The starting design is a 66-residue minibinder, modelled against a cadherin domain-containing protein from an Oscillospiraceae bacterium.

Target sequence: MNENISPPPETGTGYLVVQVTTANNAIPLANAAVTIRESDGGTVLYELRSGPDGRTDRVGLSAPPRSLSMSPSENRPYALYNIEVRLSDYENAFYQNVPVFDGITAIQQANLRPTPENGSPGDFTLNDGQQFEGEEPKLWRG

Starting binder: GRIRRLYVFRYRARDGKIWWARVFSPSEMLEAVRKIEGRPNITEDDVFALIEAGRLQVRMFPYEAN

The binder meets the target with three strands and two helices. Its second strand lies along the target loop from Pro72 to Pro77, with a backbone hydrogen bond between binder Trp20 and target Ser73. Binder Leu6, Val8, Arg22 and Phe61 gather around target Phe101. The third strand runs on to target Ile104, Ile107 and Arg55, while the helices reach target Pro137, Trp140 and Arg141.

All structures and binding changes here are computed predictions, not laboratory measurements. Each design adds a mutation to the parent sequence, meaning the best one so far.

## Design 1: L6V

Problem: What happens when Leu6, in the binder's first strand, shortens to valine?

Solution: Predicted affinity is about the same. Valine rests against target Phe101 as leucine does, so the smaller hydrophobic side chain seems sufficient. A mutation that only ties is not carried forward.

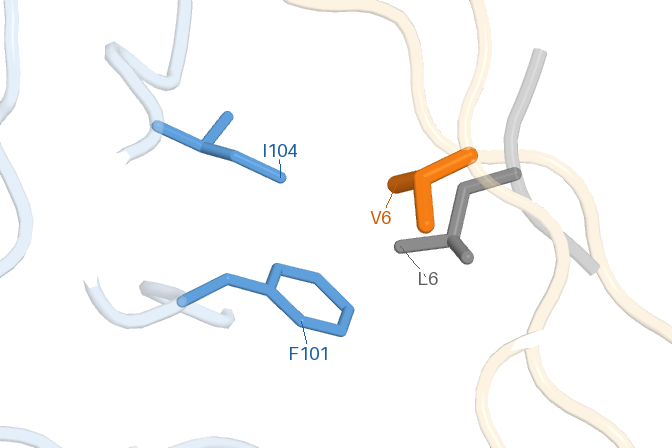
L6V, with the old side chain in gray, the new one in orange, and target Phe101 and Ile104 in blue. Here and below, any dashes link polar atoms that lie close in one sampled model; some don't hold up in repeat predictions, and the text doesn't count them.

## Design 2: M60Q

Problem: How does polar glutamine fare in place of Met60, in the binder's third strand?

Solution: It comes out level in the prediction. Methionine lies against target Glu133, whereas glutamine only grazes Phe132, Gly134, Glu135 and Pro137 in the same target segment. Binder Leu6 also picks up target Ile104, to no net benefit.

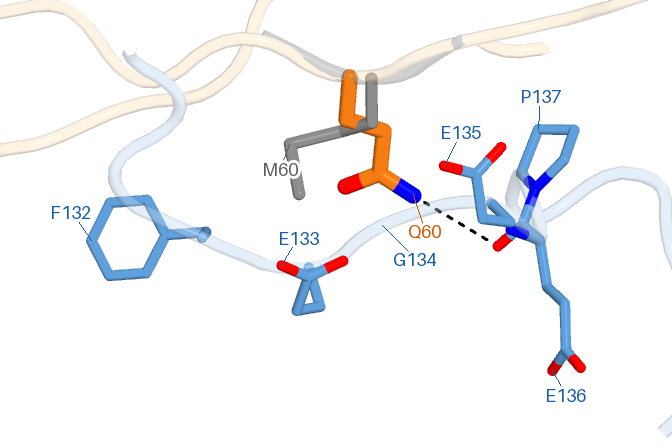
M60Q beside the target stretch from Phe132 to Pro137.

## Design 3: M60S

Problem: What about a much smaller residue, serine, at binder position 60?

Solution: The modelled interface is neither better nor worse. Serine just brushes target Phe132 and Glu133. Together with the glutamine result, this suggests that methionine's packing contributes little here.

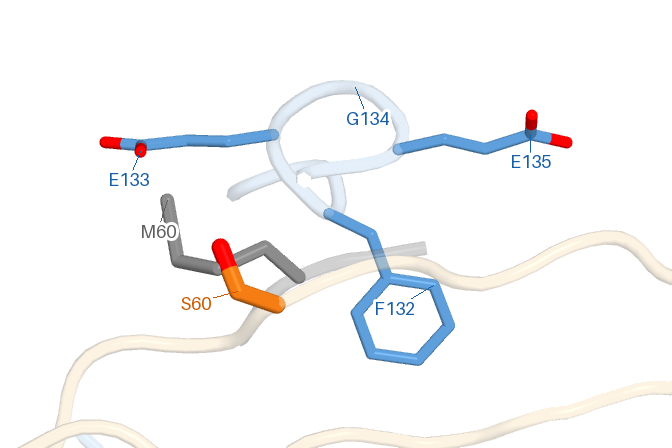
M60S with target Phe132, Glu133, Gly134 and Glu135.

## Design 4: E44D

Problem: Does shortening Glu44 to aspartate, in the binder's second helix, make a difference?

Solution: Predicted binding holds steady. Glutamate has no consistent target partner, and aspartate, with the same charge, only skims target Trp140. A new contact between binder Tyr7 and target Pro137 brings no overall gain.

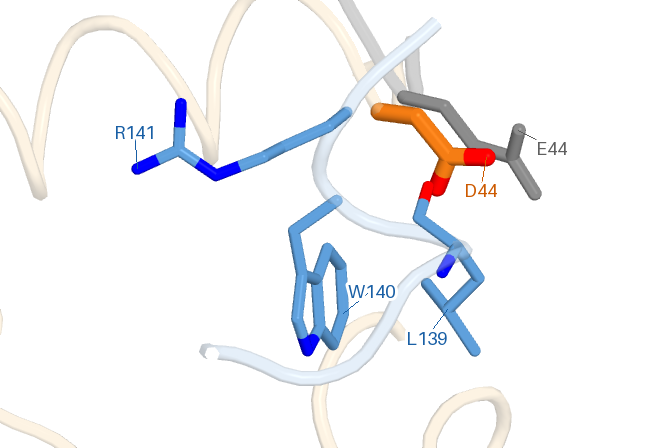
E44D with target Leu139, Trp140 and Arg141.

## Design 5: F48Y

Problem: What follows from adding a hydroxyl to Phe48, also in the binder's second helix?

Solution: The design ties with the parent sequence in the prediction. Phenylalanine leans on target Arg141. Tyrosine keeps that contact, adds target Pro137 and Trp140, and hydrogen-bonds to the Trp140 backbone. More contacts need not mean higher predicted affinity.

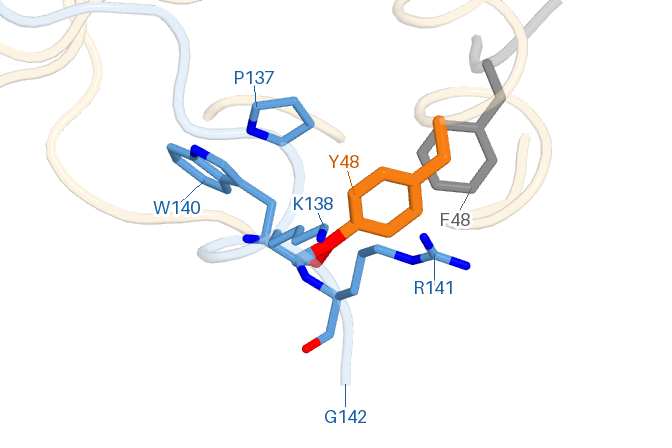
F48Y with target residues including Pro137, Trp140 and Arg141.

## Design 6: P26A

Problem: How does the design respond when alanine replaces Pro26 in the binder's first helix?

Solution: Predicted affinity is essentially unchanged. Both residues touch target Trp140, so a small nonpolar surface appears to serve with or without the proline ring.

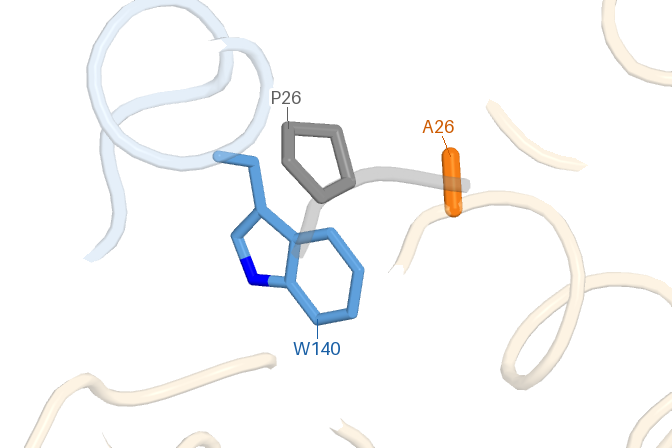
P26A next to target Trp140.

## Design 7: E44S

Problem: Suppose binder Glu44 becomes serine and loses its charge. What is the effect?

Solution: The prediction shows no real change. Neither side chain holds a lasting contact with the target, which probably explains why this position accepts both aspartate and serine.

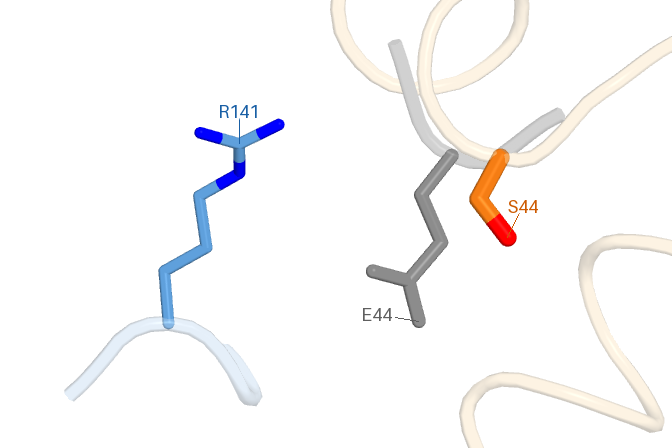
E44S shown with target Arg141.

## Design 8: Y7Q

Problem: What comes of exchanging aromatic Tyr7, in the binder's first strand, for glutamine?

Solution: The modelled interface does about as well as before. Tyrosine's faint contact with target Glu135 disappears, and binder Arg22 leaves target Phe101. Apparently neither contact counts for much in this sequence.

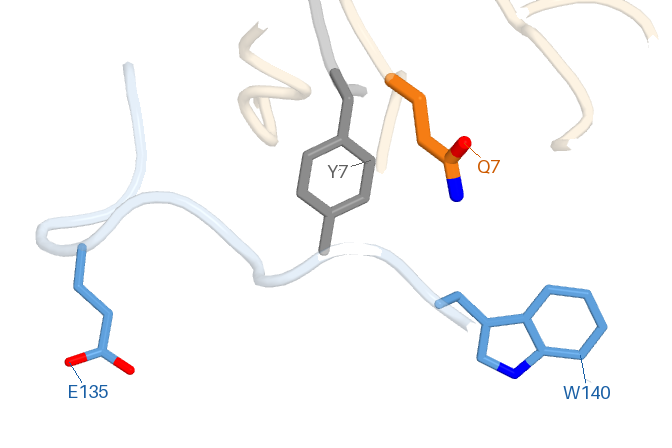
Y7Q with target Glu135 and Trp140.

## Design 9: R59Y

Problem: How does tyrosine compare with Arg59 in the binder's third strand?

Solution: The two come out even in the prediction. Each lies against target Phe132, and in this arrangement an aromatic ring seems able to stand in for arginine's long side chain.

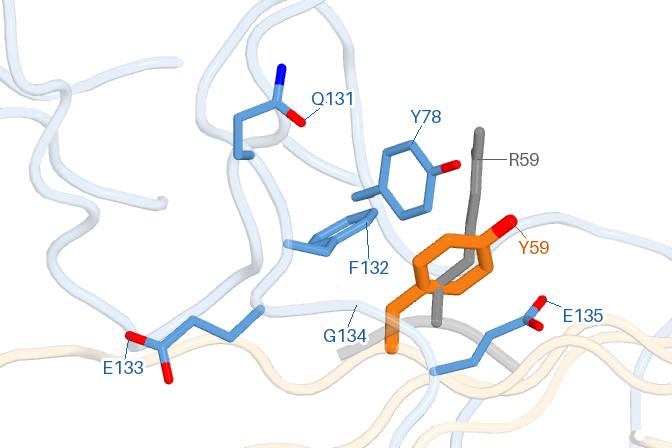
R59Y with target Tyr78 and the stretch from Gln131 to Glu135.

## Design 10: L6P

Problem: What if binder Leu6 becomes proline?

Solution: The mutation is predicted to impair binding. Leucine sits against target Phe101, but with proline the binder cannot be placed reliably, leaving no new contacts to interpret. Since valine is tolerated, the likely cause is the backbone: proline lacks an amide hydrogen and fits poorly within a strand.

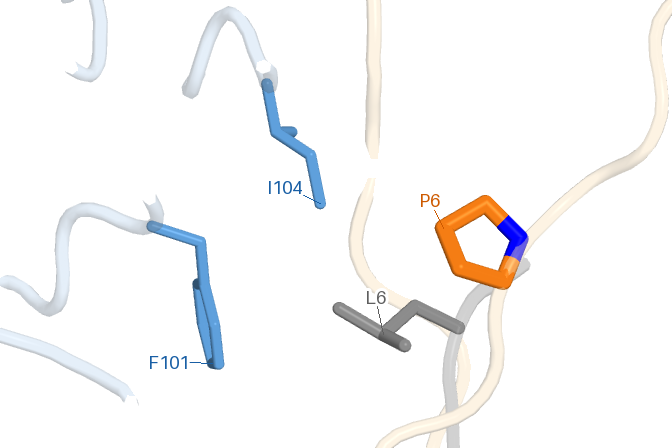
L6P with target Phe101 and Ile104.

## Design 11: Y63S

Problem: Serine keeps a hydroxyl but has no ring. How does it do at Tyr63, in the binder's third strand?

Solution: It comes out behind in the prediction. Tyrosine covers target Ile104, while the serine design has no trustworthy position on the target. Losing a broad surface beside a hydrophobic residue is a plausible cause, though the uncertain structure cannot confirm it.

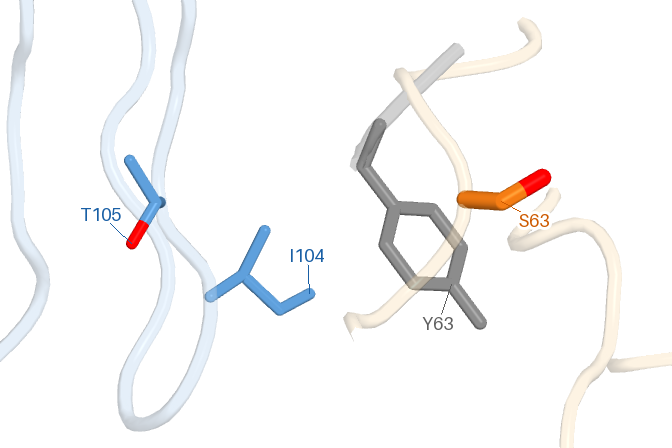
Y63S with target Ile104 and Thr105.

## Design 12: E64L

Problem: What happens when Glu64, in the binder's third strand, gives way to leucine?

Solution: Predicted affinity increases greatly, and E64L joins the parent sequence. Glutamate forms a salt bridge with target Arg55 and touches target Ile107. Leucine gives up the charge pair but nestles among target Val17, Arg55, Thr105 and Ile107, and its backbone hydrogen-bonds to that of Thr105. Binder Phe24 also gains target Ile104, and binder Pro62 gains target Ile107.

This patch offers a good deal of nonpolar surface. Leucine can probably cover it without the cost of stripping water from a charge, letting the two strands pair.

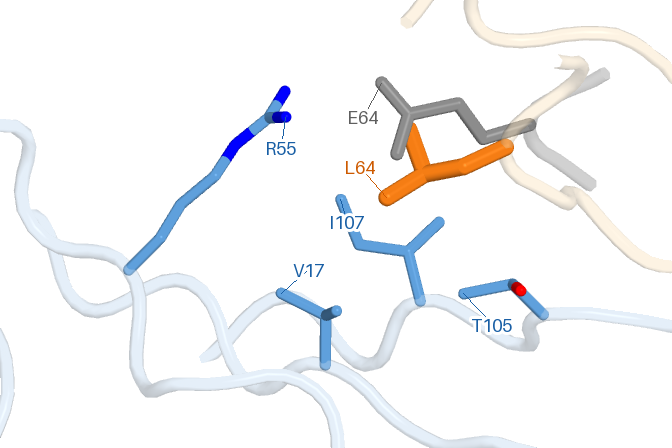
E64L among target Val17, Arg55, Thr105 and Ile107.

## Design 13: R59V

Problem: With E64L in place, how does valine fare at binder Arg59?

Solution: The modelled interface deteriorates sharply. In this parent sequence, arginine hydrogen-bonds to the backbone of target Gln131 and rests on target Phe132. Valine's short, nonpolar side chain cannot make that bond and merely grazes target Pro137.

The binder also shifts: its Arg22 loses a hydrogen bond to the target Asp102 backbone, and its Phe24 and Ile51 leave target Ile104 and Glu136, respectively. Arginine may therefore help hold the whole binder in position.

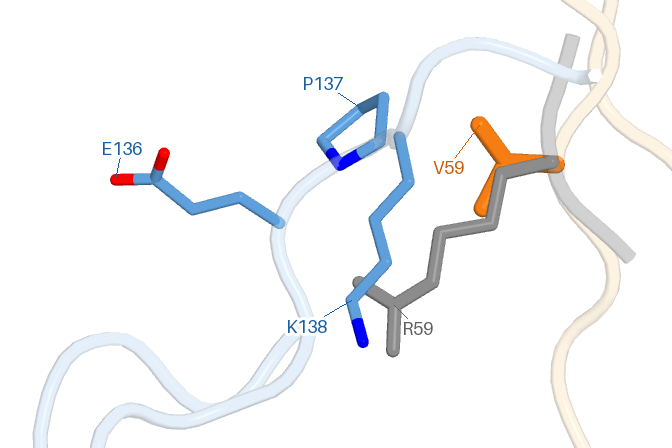
R59V, with the old binder laid onto the new pose, near target Glu136, Pro137 and Lys138.

## Design 14: F61V

Problem: What is the result of trimming Phe61, in the binder's third strand, to valine?

Solution: The design comes out ahead in the prediction, so the parent sequence now carries F61V and E64L. Valine keeps both of phenylalanine's partners, target Pro99 and Phe101. Binder Arg59 gains a hydrogen bond to the target Asn97 backbone, and binder Ala21 meets target Pro72.

Binder Arg22 no longer sits near the like-charged target Arg66, although it loses its bond to target Asp102, and binder Phe24 leaves target Ile104. Compact, strand-favoring valine may let the surrounding interface settle more comfortably.

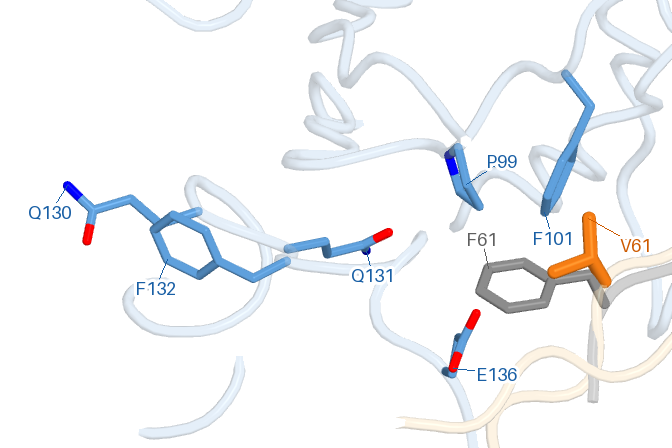
F61V with target residues including Pro99, Phe101 and Phe132.

## Design 15: K35E

Problem: How does reversing the charge of Lys35, in the binder's first helix, play out?

Solution: Predicted affinity decreases. Lysine and glutamate both touch target Pro72, and binder Leu6 and Arg59 even gain partners, so the contacts do not explain the decline. Longer-range repulsion from target Glu74 in that loop is one possibility.

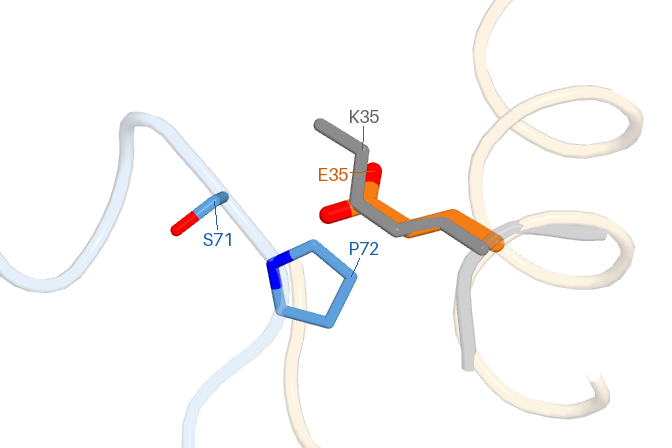
K35E beside target Ser71 and Pro72.

## Design 16: Y63V

Problem: What does valine, a small hydrophobic residue, do in place of binder Tyr63?

Solution: It is predicted to impair binding. Valine still reaches target Ile104, but presumably covers it less fully than a ring does. Binder Arg22 also leaves target Ser69 and returns beside the positive target Arg66. With serine and valine both behind, side-chain size seems to matter here.

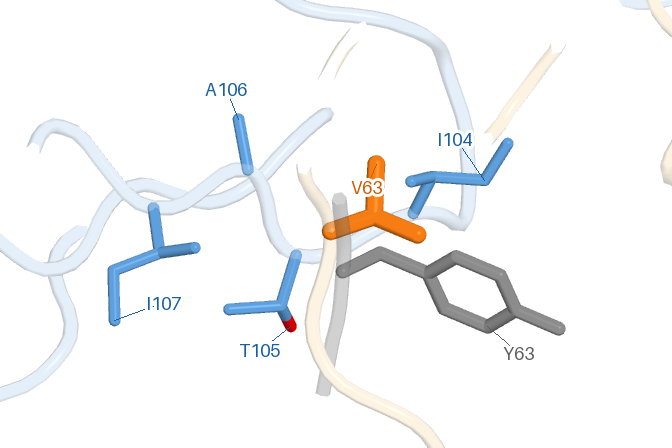
Y63V along target Ile104 to Ile107.

## Design 17: R59Y

Problem: How does tyrosine at binder position 59 fare now that the parent sequence carries F61V and E64L?

Solution: It falls far behind in the prediction. Arginine now bonds to the target Asn97 backbone and forms a salt bridge with target Glu136. Tyrosine loses both and lies against target Phe132, while binder Arg22 again approaches target Arg66. The same mutation is neutral in the starting design, probably because arginine has neither polar interaction to lose there.

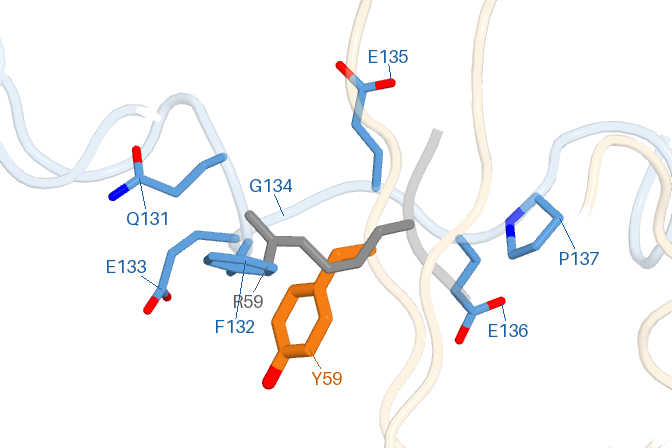
R59Y beside the target stretch from Gln131 to Pro137.

## Design 18: R59L

Problem: What happens with leucine in place of binder Arg59?

Solution: The modelled interface deteriorates. Leucine finds target Gln130 and Phe132 but forfeits the hydrogen bond to target Asn97 and the salt bridge to target Glu136. Extra packing elsewhere, on target Ile104 and Ile107, apparently cannot replace arginine's polar interactions.

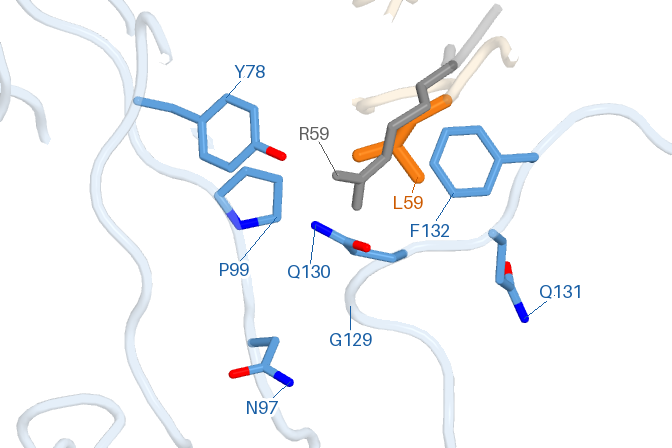
R59L with target residues including Asn97, Gln130 and Phe132.

## What the predictions favor

The best design carries F61V and E64L. It comes out far ahead of the start, and its interface is predicted with confidence.

Final binder: GRIRRLYVFRYRARDGKIWWARVFSPSEMLEAVRKIEGRPNITEDDVFALIEAGRLQVRMVPYLAN

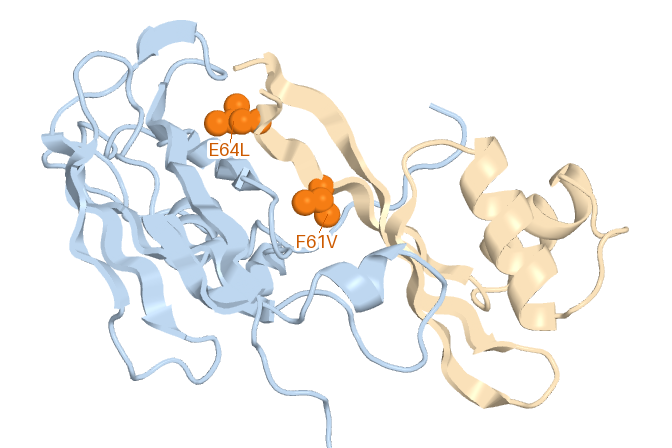
The final complex, with the target in pale blue, the binder in pale orange, and the F61V and E64L side chains as orange spheres.

The predictions favor a binder whose third strand pairs with the target, through backbone hydrogen bonds from binder Pro62 to target Ile107 and from binder Leu64 to target Thr105. Along that strand, they prefer leucine over glutamate at 64, against target Val17 and Ile107, and compact valine at 61, against target Pro99 and Phe101. They also favor a large tyrosine at 63 over target Ile104, and arginine at 59 to reach target Asn97 and Glu136.

Binder Leu6 and Val8 add hydrophobic cover for target Phe101. Binder Trp19 and Trp20 line the target loop around Ser73, though no alternatives to them are tested. Binder positions 7, 26, 44, 48 and 60 tolerate the mutations tried in the starting design, without gain.

The predictions argue against proline at binder position 6, small residues at 63, glutamate at 35, and replacing Arg59 once it has polar partners. A mutation that is harmless in one parent sequence needs checking again in the next.